# Nanobody design against a Vagococcus transaldolase family protein

The target is a transaldolase family protein from Vagococcus, and the sequence used may be one domain of it. The site is a largely helical surface that mixes nonpolar and charged side chains. The binder is a nanobody (VHH) of 120 residues. All structures and binding outcomes here are computed, not measured.

Target sequence: MASIKQSHPETSLLATAIYSAEQMYLAALAGCQYIAPYVNRMQVAGIDPYEEIHLARTFIDQKDLTAQIMGASFKNTRQIKKSYQAGAHVTTVAPDVLKQMSTQTIVEQAIAQFEKDSRSLS

Starting nanobody: QVQLQESGGGLVQAGGSLRLSCAASGSILSIFQTDWDRQAPGKQRELVATIFSSGLTVYADSVKGRFTISRDNAKNTVYLQMNSLKPEDTAVYYCNALITLSRFNHNRYWGQGTQVTVSS

This is the structural model for those sequences.
């Protein structure tokens, strides 16, 4: 079920729990600045999230709408990459997925960064 | 090649009715949405009504209750029934549709426009 939340005091609206391009279009018409398709949840529900994102990006660009597609609900980094390929403008990433991204990078840089991060994480 | 053909425009007295048609032809996998926009002389084009593949409809406040958008899936045709017409409804009406040609291949197509003139 789609919902609209105000993420900034005066101007920004966020549409969350988006499962279709239709919902993204309605949110964009309502003036939402960010529209959050729930990518993994869409896939689990048998919906092709990348097709929906691509369709939504197409009408946003064609109608000169200011809304941005903010991919959400990721299980893994592959879903993030596919969301950008489909036309998402930005993504929101849970902390555990961020750690997966860090540990899959260059080992030497990851070790150095780990030492810095482990001092600040507790 | 996908084409949209509008019809049904014309001159009508205030209080009268018109029915606009938008017929889609060509190689089409699906139609996601069809819009009617209008543009009066010296004004910006504005959305009048939308119908989605789901059947959901959206109307501009200025036409709500007077205009009805509908679809005949068998004919790939969308209609705009315009009742209780007012002089301020005078404009060129444009049909436009977001059409899926194949996966990840979506394009918006526009008709040529049809003139609606409402005399007082």
């Amino acid at each position: 079920m789609a919902s609209i939340k105000q993420s900034h005091p005066e101007t920004s609206l966020l549409a969350t729990a988006i499962y279709s391009a239709e919902q993204m279009y309605l949110a964009a018409l309502a003036g939402c600045q960010y529209i959050a398709p729930y990518v993994n949840r869409m896939q689990v529900a048998g919906i092709d999230p990348y097709e929906e994102i691509h369709l939504a990006r197409t009408f946003i660009d064609q109608k000169d709408l200011t809304a941005q597609i903010m991919g959400a609900s990721f299980k893994n980094t592959r879903q993030i990459k596919k969301s950008y390929q489909a036309g998402a403008h930005v993504t929101t990433v849970a902390p555990d997925v961020l750690k997966q991204m860090s540990t899959q990078t260059i080992v030497e840089q990851a070790i150095a960064q780990f030492e810095k991060d482990s001092r600040s994480l507790s | 090649q996908v084409q949209l053909q509008e019809s049904g425009g014309g001159l009508v007295q205030a209080g009268g009715s018109l029915r606009l048609s938008c017929a889609a032809s060509g190689s089409i996998l699906s139609i996601f949405q069809t819009d009617w926009d209008r543009q009066a002389p010296g004004k910006q084009r504005e959305l009048v009504a939308t119908i989605f593949s789901s059947g959901l409809t959206v109307y501009a406040d200025s036409v709500k209750g007077r205009f009805t958008i509908s679809r005949d899936n068998a004919k790939n045709t969308v209609y705009l029934q315009m009742n209780s017409l007012k002089p301020e409804d005078t404009a060129v009406y444009y049909c436009n549709a977001l059409i899926t040609l194949s996966r990840f291949n979506h394009n918006r197509y526009w008709g040529q426009g049809t003139q609606v003139t409402v005399s007082s």

Numbering is sequential along each chain and follows no antibody scheme. Each step makes one or more swaps in the template, meaning the best nanobody so far, and is compared with it.

## CDR1 and the loops around it

Step 1 is Q33->F in CDR1, where the glutamine lies against target Y25 and hydrogen bonds to it. The swap ranks worse and is dropped. Phenylalanine touches target Y25 and F59 but cannot make that bond, and binder N96 and R108 lose their bonds to target K63 and Q62. The added nonpolar contact probably does not repay these losses.

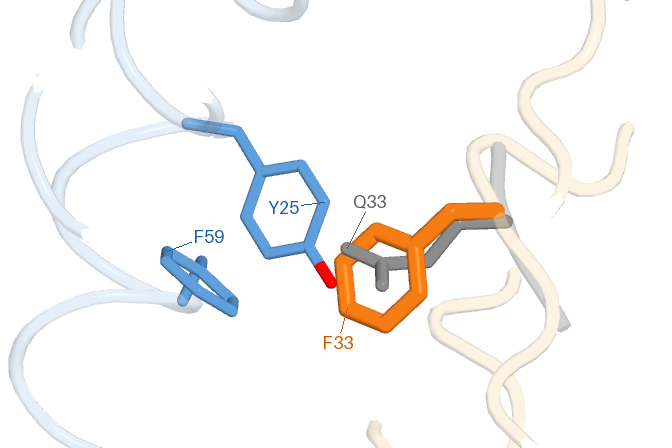
Q33->F with target Y25 and F59, showing the old side chain in gray, the new one in orange and target residues in blue. The close-ups each come from a single predicted structure, whose polar contacts are dashed; the text goes by what most predictions agree on, which may be fewer bonds.

Step 2, N105->K, changes a CDR3 residue that only grazes target H54. The ranking hardly moves, so the template stays. The lysine finds no lasting partner, which suggests that this side chain contributes little.

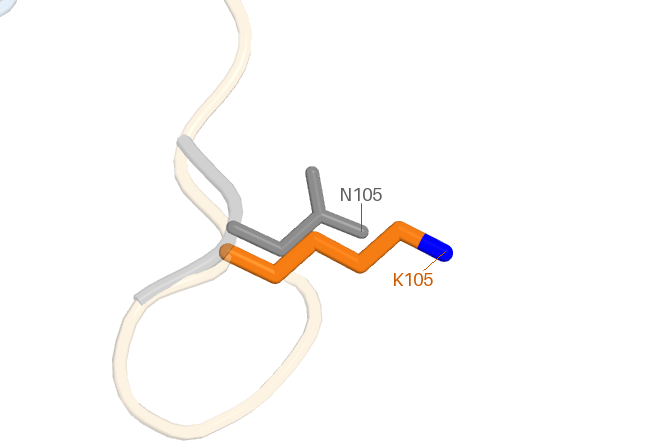
N105->K, with no target residue near enough to be drawn.

Step 3 combines S53->Y in CDR2 with T100->R and F104->L in CDR3. S53 has no regular contact, and T100 brushes target E51. F104 rests on target Y50, E51 and H54, with a backbone hydrogen bond to E51. The calculation strongly disfavors the set, and it is discarded. The variant cannot be placed reliably on the target, so contacts cannot show which swap is responsible.

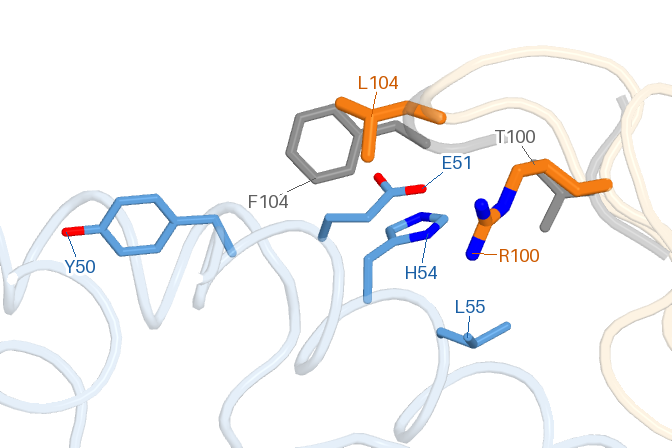
F104->L and T100->R laid onto the template's pose, with target Y50, E51, H54 and L55.

## The Q62 and K63 patch and the CDR2 edge

Step 4 makes R108->V in CDR3. The arginine hydrogen bonds to target Q62 and lies against Q62 and K63, bringing its positive charge close to that of K63. This swap is predicted to strengthen binding and enters the template. Valine still touches both residues and bonds to Q62 through its backbone. Binder N107 gains a bond to Q62 too, although binder D37 loses its salt bridge to K63 and binder L56 leaves target L26. The likely benefit is relief from charge repulsion with the local packing intact.

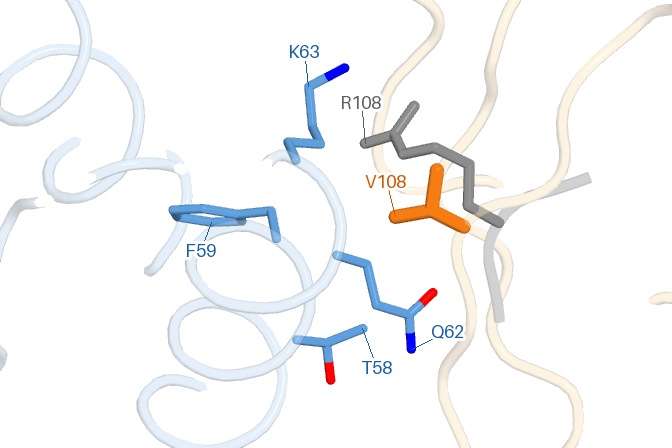
R108->V with target T58, F59, Q62 and K63.

In step 5, L56->M replaces a CDR2 leucine that now sits against target E22. Predicted binding is about the same, and leucine stays. Methionine reaches target L26 as well as E22, but this extra contact seems to be worth little.

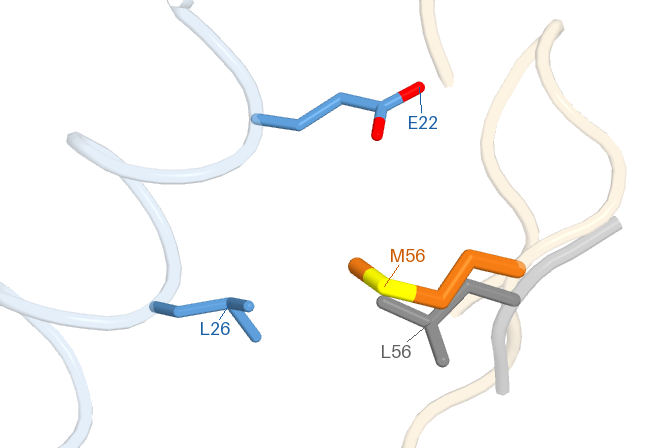
L56->M beside target E22 and L26.

Step 6 is N96->T, at a CDR3 asparagine that hydrogen bonds to target K63. It ranks far worse and is not kept. Threonine makes the same bond, and binder D37 regains its salt bridge, but binder F32 comes off target F59 and binder V108 comes off K63. The branched threonine may disturb the packing around it, though the contacts do not fully explain so large a loss.

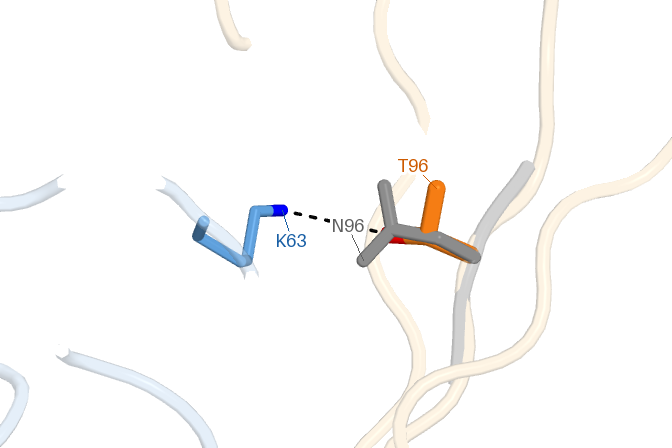
N96->T next to target K63.

## CDR3 along the Y50 to T58 stretch, and CDR1 between Y25 and K63

Step 7 tries H106->Y. The histidine hydrogen bonds to target E51 and lies across H54, L55 and T58. The swap is predicted to weaken binding greatly, so histidine remains. Tyrosine keeps the bond and touches E51, H54 and L55, but loses T58 as the pose shifts. Binder Q33 loses its bond to target Y25, binder F104 its backbone bond to E51, and binder L56 its contact with E22. The larger ring probably cannot fit without displacing the nanobody.

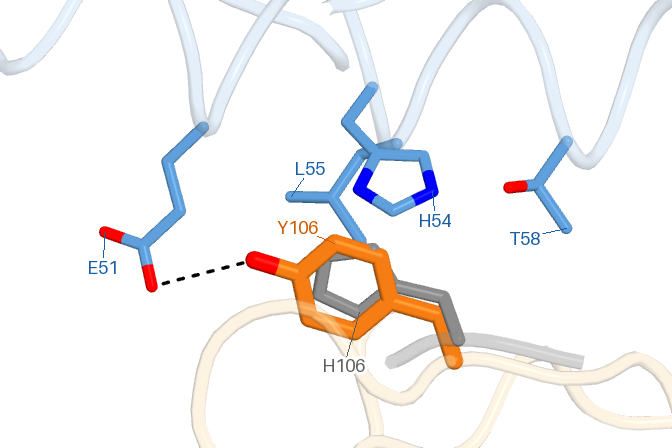
H106->Y with target E51, H54, L55 and T58.

Step 8 takes F104->L alone, replacing the ring that lies on target Y50, E51 and H54. The calculation favors it, and it joins the template. Leucine rests on Y50 and H54, and its backbone bonds to H54 as well as E51. A smaller nonpolar side chain may let the loop settle more closely on the helix. The gain comes even though binder Q33 loses its bond to target Y25 and binder V108 its contact with K63. This suggests that the loss in step 3 involves S53->Y or T100->R, although the templates differ.

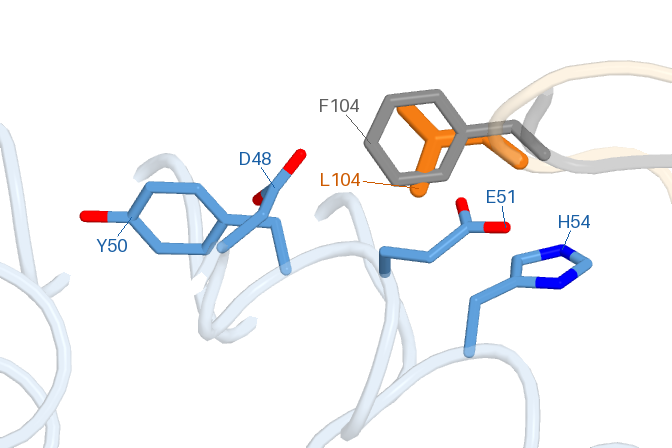
F104->L with target D48, Y50, E51 and H54.

Step 9, D35->H, alters a CDR1 aspartate that hydrogen bonds to target Y25 and forms a salt bridge with K63. The variant ranks far worse and is dropped. It has no dependable pose from which to read contacts. A plausible cause is that histidine, bulkier and mostly neutral, cannot replace a carboxylate that serves both partners.

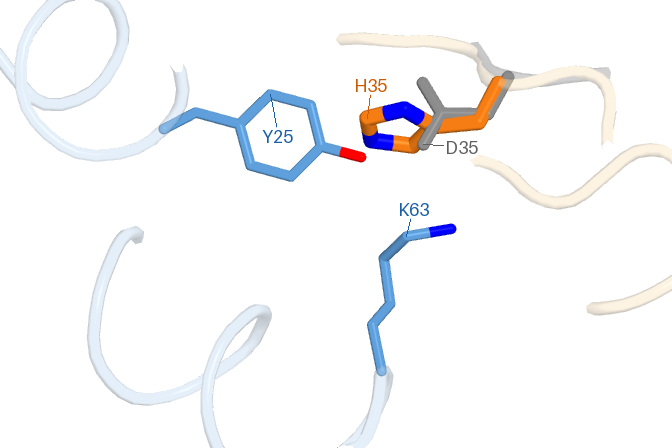
D35->H laid onto the template's pose, with target Y25 and K63.

Step 10 brings together F52->T, L104->Y and N107->K. In the template, F52 of CDR2 covers target E22 and Y25, L104 sits on Y50 and H54, and N107 hydrogen bonds to Q62. Binding is predicted to weaken sharply, and none of the swaps is kept. T52 bonds to target E22 but leaves Y25, Y104 bonds to target D48 but leaves H54, and K107 only skims target T58 and Q62. This step alone cannot separate their effects.

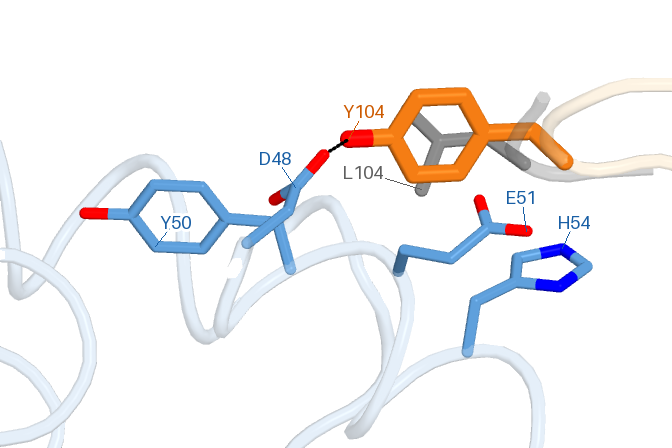
L104->Y within the combined variant, with target D48, Y50, E51 and H54.

Step 11 isolates L104->Y, again replacing the leucine on target Y50 and H54. It is strongly disfavored by the calculation, so leucine stays. Tyrosine bonds to target D48, touches Y50 and E51 and keeps the backbone bond to E51, but both the packing and the backbone bond with H54 disappear. Losing H54 probably outweighs the new bond, and this swap could by itself account for step 10.

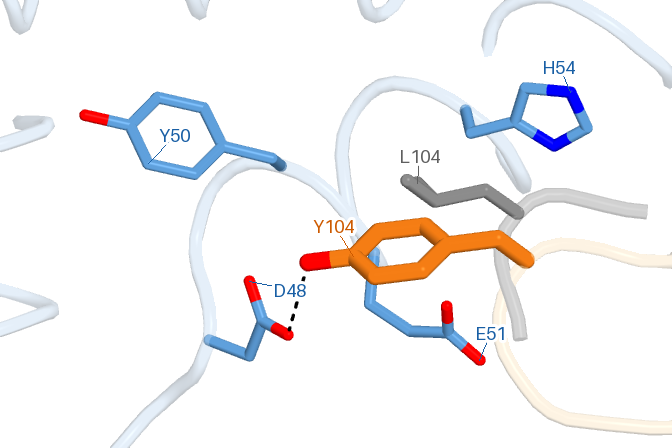
L104->Y as a single swap, with target D48, Y50, E51 and H54.

Step 12, L104->Q, puts a polar side chain in place of the same leucine on target Y50 and H54. It ranks worse, leaving the template unchanged. Only the backbone bond to target E51 survives. Taken together, the variants suggest that this position suits a nonpolar side chain compact enough to let the backbone reach H54.

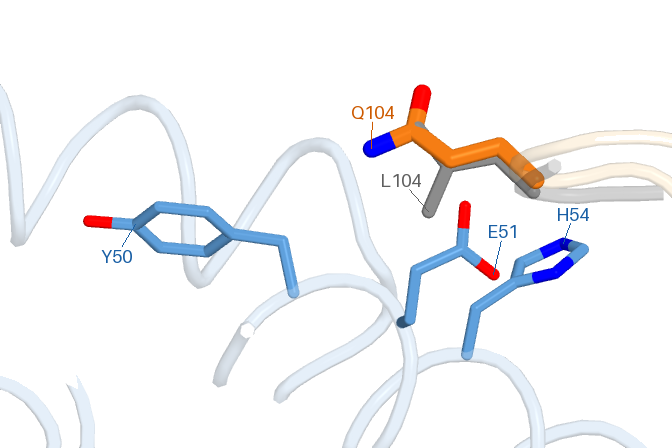
L104->Q with target Y50, E51 and H54.

## The rim and the E22 to L26 stretch

Step 13 makes L29->E in CDR1 along with N105->K and N107->K. Binder L29 has no regular contact, N105 grazes target H54, and N107 hydrogen bonds to target Q62. The set ranks better, and all three swaps enter the template. E29 stays clear of the target, K105 grazes H54, and K107 trades the bond for faint contact with T58 and Q62. Elsewhere, binder V58 meets target L26 and binder V108 returns to K63. The swapped residues' own contacts do not explain the gain, and no single swap can be credited. N105->K alone makes no clear difference in step 2.

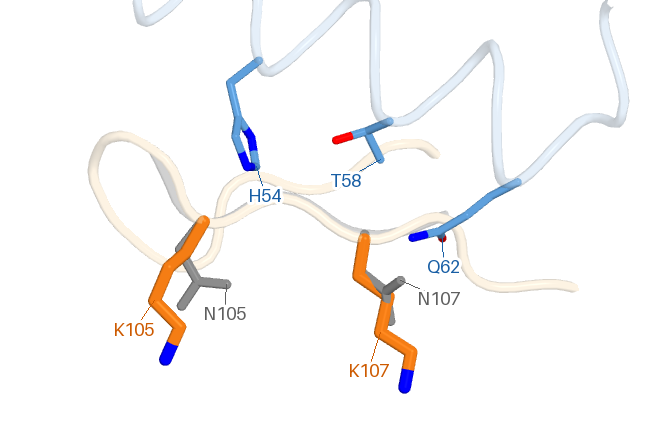
N107->K and N105->K with target H54, T58 and Q62.

Step 14 combines D35->E, L56->G and H106->Y. D35 engages target Y25 and K63, L56 lightly touches E22 and L26, and H106 bonds to E51 while lying on E51, H54, L55 and T58. The calculation heavily disfavors the variant, which is discarded. No reliable pose emerges. H106->Y is a reasonable suspect after step 7, but the longer acid or the flexible glycine may also contribute.

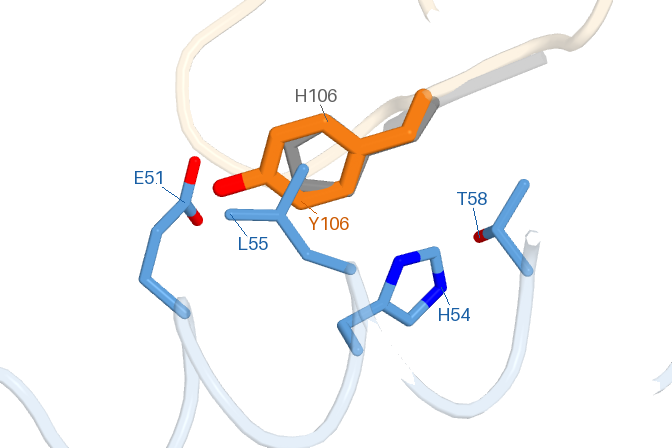
H106->Y laid onto the template's pose, with target E51, H54, L55 and T58.

Step 15 is L56->S, at the leucine that skims target E22 and L26. It ranks about level with the template and is not adopted. Serine keeps a faint contact with E22, and binder L98 picks up target L55. Since methionine is also neutral here, position 56 probably carries little of the interface.

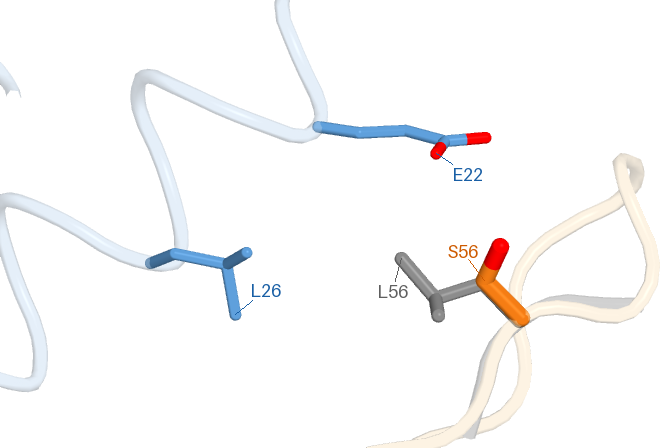
L56->S beside target E22 and L26.

Step 16 repeats Q33->F, now on a template whose glutamine touches target Y25 without a hydrogen bond. Predicted binding is essentially unchanged, and glutamine stays. The ring again meets target Y25 and F59. Binder N96 and W110 gain packing with target K63 and binder L98 with L55, while binder V58 leaves L26. The contrast with step 1 may arise because there is no longer a bond to Y25 to lose, so a swap's cost can depend on its template.

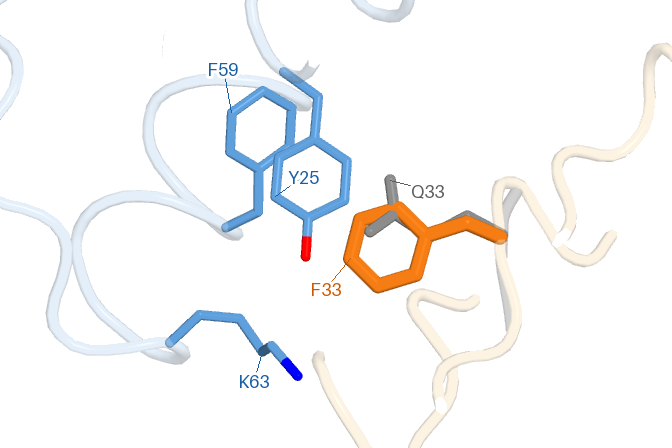
Q33->F with target Y25, F59 and K63.

## The whole interface

The best design is the template from step 13, which carries L29->E, F104->L, N105->K, N107->K and R108->V. It ranks far better than the starting nanobody, and its interface is predicted with confidence.

Final nanobody: QVQLQESGGGLVQAGGSLRLSCAASGSIESIFQTDWDRQAPGKQRELVATIFSSGLTVYADSVKGRFTISRDNAKNTVYLQMNSLKPEDTAVYYCNALITLSRLKHKVYWGQGTQVTVSS

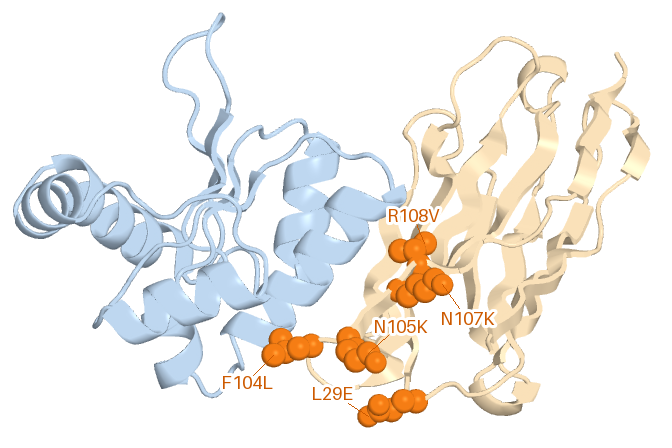
The final complex, with the target in pale blue, the binder in pale orange and side chains that differ from the start as orange spheres.

The predictions favor a CDR3 that fits closely along the target helix bearing E51 and H54. Binder position 104 does best with leucine, which rests on target Y50 and H54 while its backbone bonds to E51 and H54. Position 106 suits histidine, bonded to target E51, and binder R103 pairs with target D48 nearby. Around target K63, the favored arrangement is the binder's acidic D35 and D37, asparagine at 96, and a small uncharged residue such as valine at 108. Binder F32 and F52 supply aromatic packing, F32 on target A21, E22, L55 and F59 and F52 on E22 and Y25, although neither is tested alone.

The predictions argue against tyrosine at binder positions 104 or 106, glutamine at 104, histidine at 35, threonine at 96, and a positive charge at 108 beside target K63. Phenylalanine at 33 is neutral at best. Positions 56 and 105 tolerate the single swaps tried and appear to leave the most freedom.